Engineer: The target is a bacterial polysaccharide biosynthesis/export family protein: MTDLIRVSVWRNPELSVEVPVRSDGMVSVPLIDDVYAAGLTPPELKEVVTRELSEFVTAPDVTIIVLQMNSRFISVIGEVRRENRISLTQDLRVLEAIALAGGFTTFADKGDVRVVRRQSDGSETTYEFDYNAYVRGRAAGTNMVLQPGDTIIVPE

The starting minibinder is: SNEDFVEEILDEFFEIMDEFMDTGDDEKFEQDYEELMQKLEQYNESHDDLSEEERQQFQEMYAALEHLAYEFFRRR

This is the structural model for those sequences.
């Protein structure tokens, strides 16, 4: 699973590419081969690519666009049909993640679903999703938006 | 009841997703999903007297199902 970016070079379409950030952190750009992109912001990568392309193109005008953030994951474990790591290409909510895991098993405690989220200080916060209440229209807000690294636990 | 219908729709959706994960059949998934969404739209059209909370629930469920179908279908 990889992030996808566009490297656009103004008025040089032969140099403009859509490429993945590879598992080694590199992106392949015409004329300059591999450029280390992992950990760089788009402006930082723009500066690197611009500098390296300057040896081949006069005054290159480079734009970096993040097309897809495939490196983001959440996990669904416990009493679901398909325990899974799910990439967050767009916002997902708890119920959507459960559906992507094939739904509950017959042993699932659907009223006690938990979302475990690691905080910036290293602590963990647990949020509850009550499917039984959700079905009855009483718990809409508990179908919260997931963040990278969240773990959904469906207990027995 | 309204609660029974919502549960029915979600159960059907879980089954559609489970089958798709077993078979990888994009055309079957799209067909089943469209039938499910038609049921939801028909129910919503025939029940003008839903409470505000019930309508919000339907809108959230509809948005969630549409979002998932879009992600799965577009990824394939």
């Amino acid at each position: 699973m990889t992030d996808l970016i566009r490297v656009s070079v103004w008025r040089n379409p032969e140099l403009s590419v859509e490429v993945p950030v590879r598992s080694d952190g590199m992106v392949s750009v015409p004329l300059i081969d591999d450029v280390y992109a992992a950990g760089l912001t788009p402006p930082e990568l723009k500066e690197v690519v611009t500098r390296e392309l300057s040896e081949f193109v006069t005054a290159p005008d480079v734009t970096i666009i993040v097309l897809q953030m495939n490196s983001r994951f959440i996990s669904v474990i416990g009493e679901v049909r398909r325990e899974n790591r799910i990439s967050l290409t767009q916002d997902l909510r708890v119920l959507e993640a459960i559906a992507l895991a094939g739904g509950f098993t017959t042993f699932a405690d659907k009223g006690d679903v938990r979302v475990v989220r690691r905080q910036s200080d290293g602590s963990e916060t647990t949020y509850e999703f009550d499917y039984n209440a959700y079905v009855r229209g009483r718990a809409a807000g508990t179908n919260m938006v997931l963040q990278p690294g969240d773990t959904i636990i469906v207990p027995e | 009841s309204n609660e029974d219908f919502v549960e029915e729709i979600l159960d059907e959706f879980f089954e559609i997703m489970d089958e798709f994960m077993d078979t990888g059949d994009d055309e079957k998934f799209e067909q089943d999903y469209e039938e499910l969404m038609q049921k939801l739209e028909q129910y919503n059209e025939s029940h003008d007297d839903l409470s505000e909370e019930e309508r919000q629930q339907f809108q959230e469920m509809y948005a969630a199902l549409e979002h998932l179908a879009y992600e799965f279908f577009r990824r394939r």

Analyst: All structures and outcomes here are computed rather than measured, with effects judged by comparing predicted interfaces.

Engineer: Is the mutant with D22V, A64Q and F72H a stronger or weaker binder than our baseline, the starting design?

Analyst: Predicted weaker. Binder Asp22 originally forms a salt bridge with target Arg82, and binder Phe72 rests against target Leu100, while binder Ala64 has no steady partner. The mutant cannot be placed reliably, so no single mutation takes the blame.

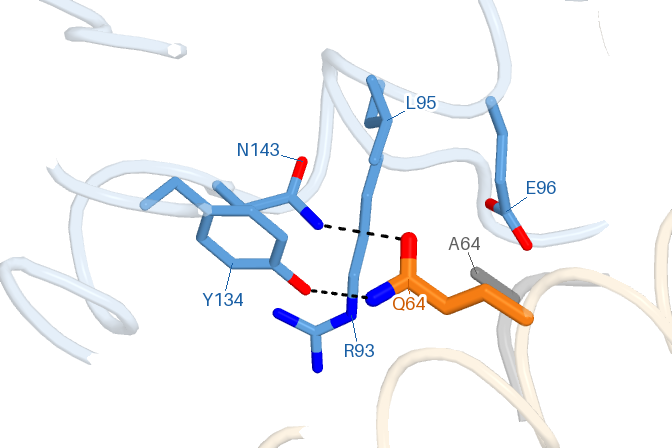
A64Q, with the old side chain gray, the new one orange, and target residues including Leu95 and Glu96 blue. Only one of the repeated predictions is pictured each time, with dashes for its possible hydrogen bonds; the description keeps to bonds found in a majority of the models.

Engineer: Would M17N with M21L make binding worse or better?

Analyst: Neither, by prediction, so the baseline stays. Binder Asn17 only grazes target Ala99, where methionine packed. Binder Leu21 leaves target Leu100 but adds a backbone hydrogen bond to target Arg82. New contacts with target Tyr134 may help offset the losses.

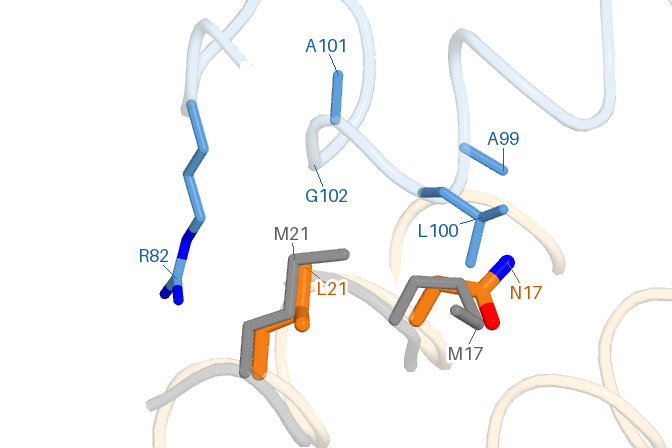
M21L and M17N near target Arg82, Ala99 and Leu100.

Engineer: Do E3S, L10A and E60K make it a weaker binder?

Analyst: Yes, predicted weaker, with no dependable binding arrangement. In the baseline, binder Glu3 lies against target Arg136 and binder Leu10 against target Tyr131, while binder Glu60 hardly engages. Shortening the leucine plausibly removes useful nonpolar surface, though its effect is not isolated.

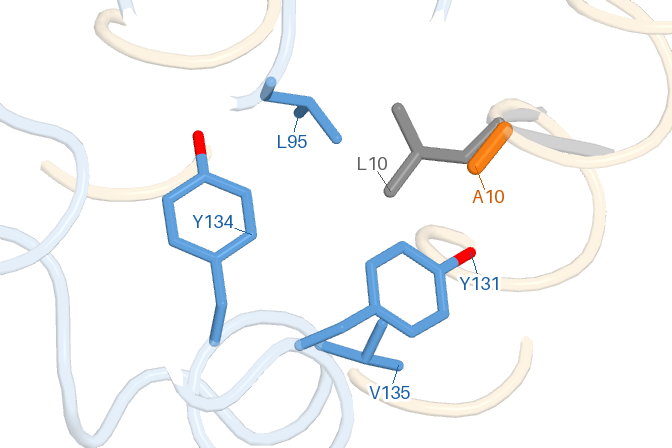
L10A laid onto the baseline pose, near target Leu95, Tyr131 and Tyr134.

Engineer: With M21E, A64K and R75E, would you call the result stronger or weaker?

Analyst: Weaker in the prediction, and its placement is uncertain. Binder Met21 normally covers target Arg82 and Leu100, and binder Arg75 hydrogen-bonds to target Ser87. New charges at binder positions 21 and 64 may be costly to bury beside nonpolar groups.

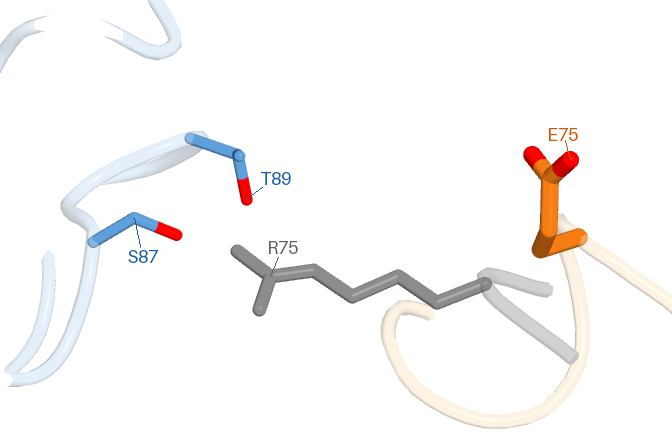
R75E laid onto the baseline pose, near target Ser87 and Thr89.

Engineer: If E15D and M21Q go in, is the complex more or less stable?

Analyst: Predicted more stable, making this the baseline. Binder Asp15 forms a salt bridge with target Arg81, which the longer glutamate only brushed. Binder Gln21 stays against target Arg82, and its amide hydrogen-bonds to the backbone of target Leu100. Either mutation could supply the gain.

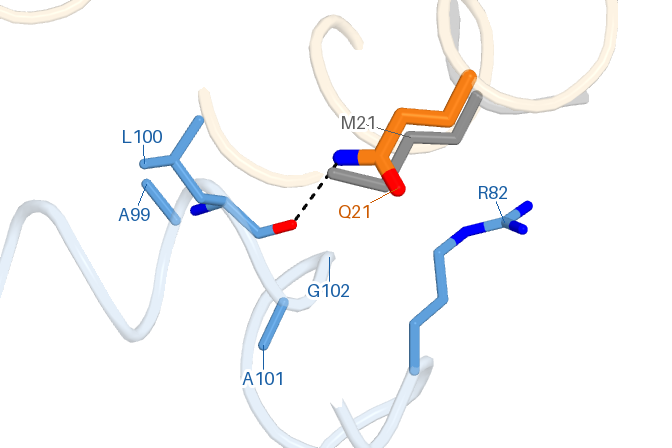
M21Q near target Arg82 and Leu100.

Engineer: Is the H67R mutant stronger or weaker than that baseline?

Analyst: Neither; it is predicted about on par, so histidine stays. Binder His67 hydrogen-bonds to target Glu96. Arginine makes that a salt bridge and reaches target Gln90, but also approaches positively charged target Arg93, which may cancel the benefit.

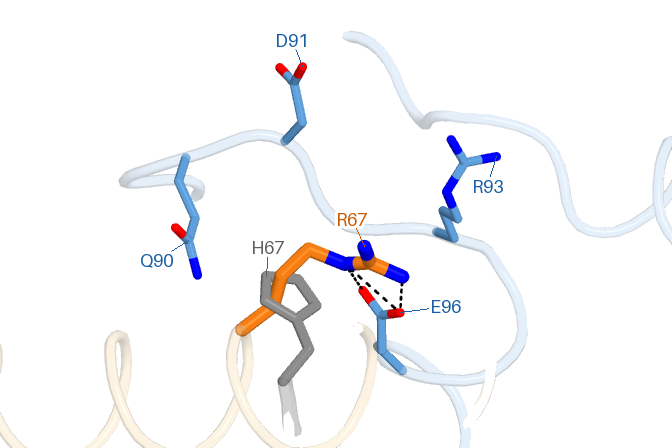
H67R near target Gln90, Arg93 and Glu96.

Engineer: Hypothetically, would F13Y, M17R and H67A make binding worse or better?

Analyst: Far worse, as modelled, with no trustworthy pose. Binder Phe13 and Met17 both sit against target Ala99, whose methyl group offers nothing to a hydroxyl or a charge. Alanine at binder position 67 also cannot keep the side-chain hydrogen bond to target Glu96. Any of these could contribute.

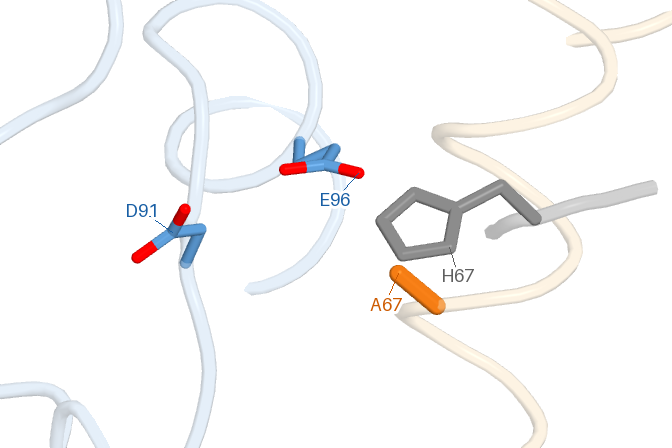
H67A near target Asp91 and Glu96.

Engineer: Can you tell me whether E7D, D11Q and M17V weaken binding?

Analyst: They are predicted to strengthen it, in fact, and all join the baseline. Binder Asp7 and Gln11 each hydrogen-bond to target Tyr131, which their predecessors only skimmed. Binder Val17 keeps target Ala99 and adds target Leu100, suggesting that a compact nonpolar side chain suits this patch.

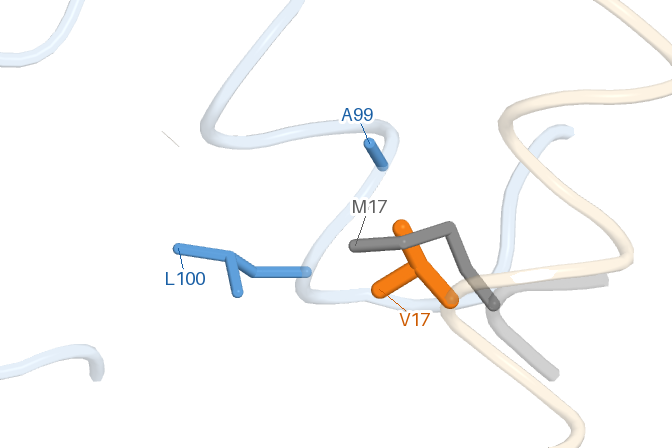
M17V near target Ala99 and Leu100.

Engineer: With F13L, F14L and R75Q, would you call the binder stronger or weaker?

Analyst: Much weaker, by prediction. Binder Phe14 spans target Ile98, Ala99, Gly103, Phe104 and Tyr131, whereas leucine retains only Ala99. Binder position 13 loses its hold on that alanine, and position 75 its faint contact with target Thr89. The lost aromatic packing is the likeliest cause.

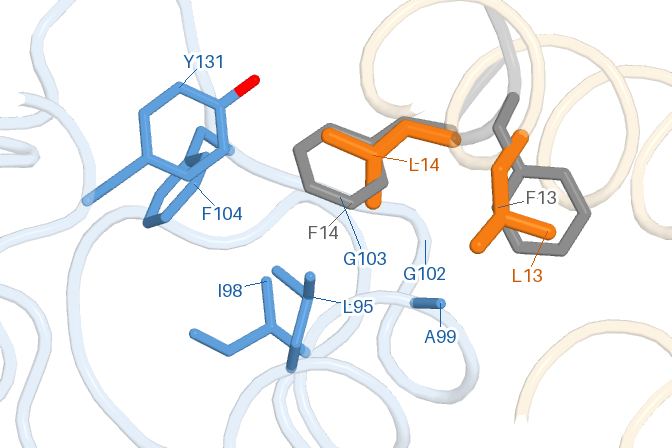
F14L and F13L near target Ala99, Phe104 and Tyr131.

Engineer: Would E71K and R75K leave the complex more or less stable?

Analyst: About equally stable in the prediction, and neither is kept. Binder Glu71 hydrogen-bonds to target Thr89 and leans on target Gln90, while binder Arg75 is marginal. Neither lysine finds a steady partner, so these contacts appear dispensable.

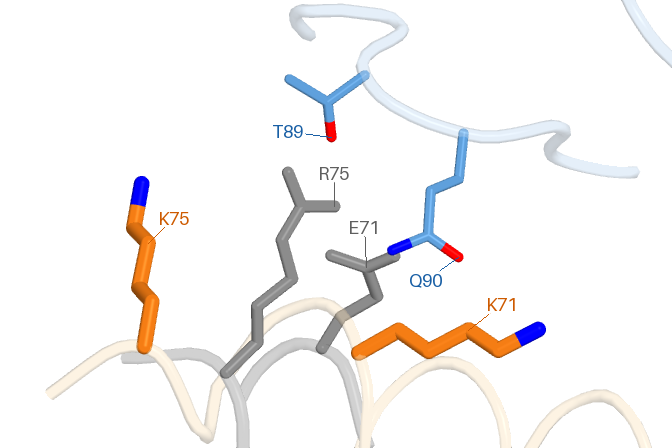
E71K and R75K near target Thr89 and Gln90.

Engineer: Is the mutant with L10N, F14Y and D15H stronger or weaker than the baseline?

Analyst: Predicted far weaker, without a reliable placement. Binder Leu10 normally nestles among target Leu95, Tyr131 and Tyr134, probably a poor setting for polar asparagine. The binder also gains a hydroxyl on its closely packed Phe14 ring and gives up the acid that pairs with target Arg81.

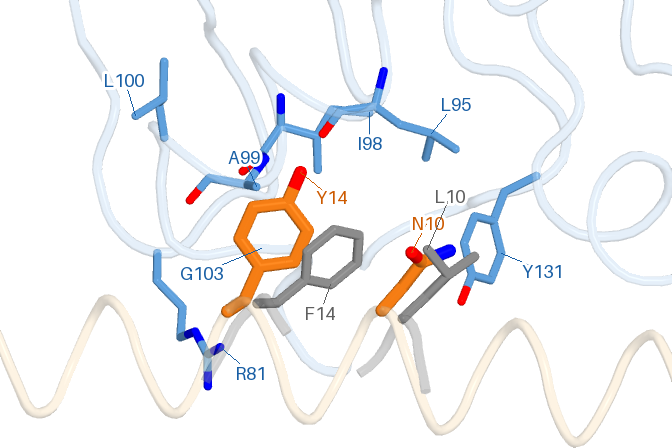
F14Y and L10N laid onto the baseline pose, near target Leu95, Ala99 and Tyr131.

Engineer: Would E3Q with Q57H make binding worse or better?

Analyst: Worse, as computed. Binder Gln3 still touches target Arg136 but loses glutamate's salt bridge to it and the contact with target Val135. Binder Gln57 hydrogen-bonds to the backbones of target Tyr134 and Val135; histidine keeps the former bond and lies against target Tyr134 and Gly137. This mutant cannot separate the two effects.

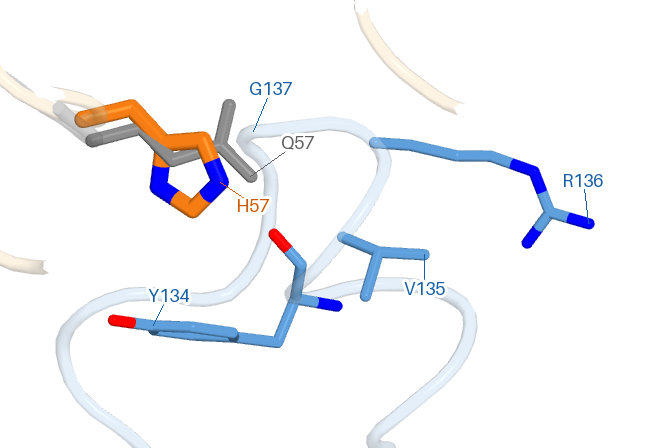
Q57H near target Tyr134, Val135, Arg136 and Gly137.

Engineer: Do A64M, L68V and F73L make it a weaker binder?

Analyst: No, predicted stronger, and this becomes the baseline. Binder Ala64 touched only target Glu96, while methionine also reaches target Arg93 and Leu95, plausibly filling spare room. Binder position 68 shifts from target Leu100 to Glu96, and binder Leu73 has no steady contact. Binder Glu60 also gains a salt bridge with target Arg93.

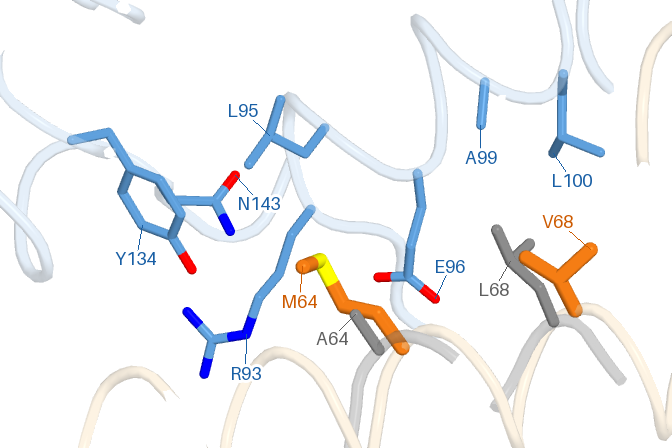
A64M and L68V near target Arg93, Leu95, Glu96 and Leu100.

Engineer: If V6M and F14Y are made, is the result stronger or weaker?

Analyst: Predicted much weaker. Binder Met6 touches target Val135 just as valine did, but binder Tyr14 loses phenylalanine's contact with target Tyr131, and binder Leu10 parts from target Tyr134. The added hydroxyl may disturb this cluster, although the longer methionine could also matter.

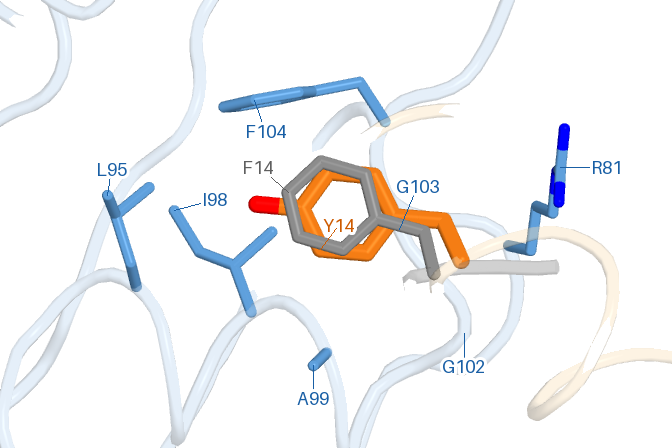
F14Y near target Ile98, Ala99, Gly103 and Phe104.

Engineer: With V17F, D22N and E60F, is the complex more or less stable?

Analyst: Far less stable, as modelled. Binder Phe17 scarcely meets target Ala99, where valine packed, and binder Phe60 forfeits glutamate's polar bonds to target Arg93, Tyr134 and Asn143. Binder Asn22 does hydrogen-bond to target Arg82. Binder Phe14 loses target Ile98 and Tyr131, suggesting that the new rings unsettle the wider fit.

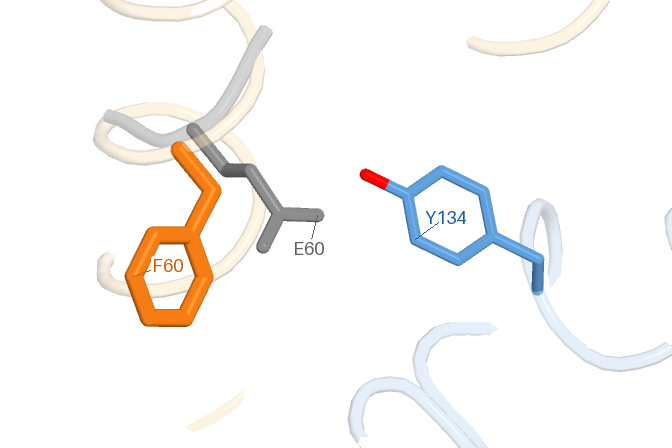
E60F near target Tyr134, with the old binder laid onto the new pose.

Engineer: Is the Q21K and E60Q mutant stronger or weaker than the baseline?

Analyst: Neither; predicted binding is comparable, and the baseline stands. Binder Lys21 preserves the hydrogen bond to the backbone of target Leu100 and packs against that residue. Binder Gln60 loses glutamate's polar bonds, so either they matter little or the lysine compensates.

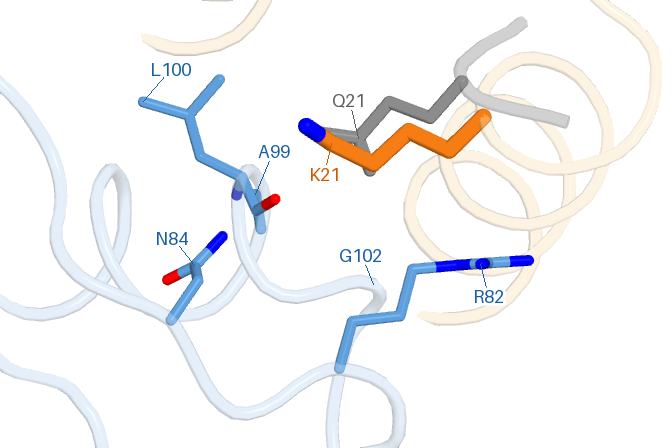
Q21K near target Arg82 and Leu100.

Engineer: Would F14W and F72M make binding worse or better?

Analyst: Neither, by prediction, and they are not carried forward. Binder Trp14 retains most of phenylalanine's partners, including target Tyr131, and binder Met72 still covers target Leu100. A larger aromatic ring seems tolerable at binder position 14.

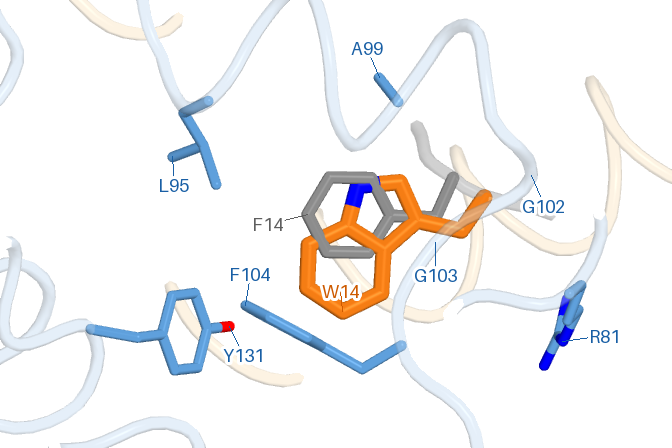
F14W near target Ala99, Gly103, Phe104 and Tyr131.

Engineer: Does Q57H alone make it a weaker binder?

Analyst: Predicted stronger, in fact, and it is kept. Binder His57 holds the backbone hydrogen bond and packing at target Tyr134 while adding target Gly137, whose lack of a side chain may let the ring approach. This points to E3Q as the earlier liability, though the baseline has changed since.

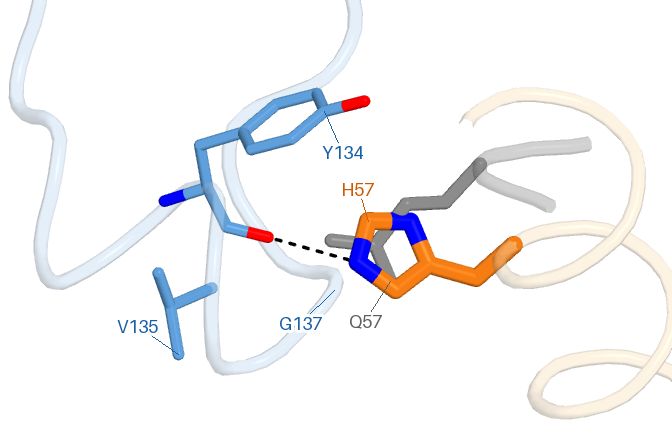
Q57H near target Tyr134, Val135 and Gly137.

Engineer: Which design is best overall?

Analyst: That last mutant, predicted to bind far better than the start, with a confidently modelled interface. It carries E7D, D11Q, E15D, M17V, M21Q, Q57H, A64M, L68V and F73L: SNEDFVDEILQEFFDIVDEFQDTGDDEKFEQDYEELMQKLEQYNESHDDLSEEERQHFQEMYAMLEHVAYEFLRRR

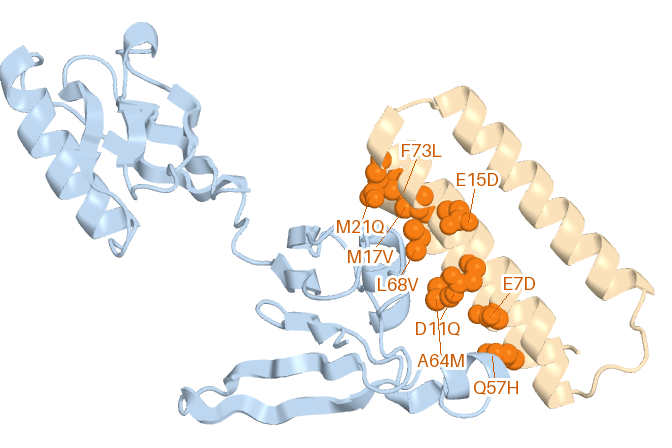
The final complex, with the target pale blue, the binder pale orange and side chains that differ from the start as orange spheres.

Engineer: What does this target want from a binder?

Analyst: The predictions favor a nonpolar center on the binder's first helix: Leu10 against target Leu95, Tyr131 and Tyr134, Phe13 against target Ala99, and phenylalanine or tryptophan at 14, reaching from target Ala99 to Tyr131. Around it, they favor a compact residue at binder position 17, acids at 15 and 18 for target Arg81 and Arg82, hydrogen-bonding groups at 7 and 11 for target Tyr131, and a donor at 21 for the backbone of target Leu100. Binder Glu3 seems worth keeping.

On the binder's third helix, they favor histidine at 57 against target Tyr134 and Gly137, and methionine at 64 against target Leu95 and Glu96. Binder positions 71 and 75 appear more forgiving.

They disfavor binders with alanine or asparagine at 10, leucine or tyrosine at 14, arginine or phenylalanine at 17, or glutamine or lysine at 64. Those mutations all come with others, so each warning is an inference, and among the gains only Q57H is isolated.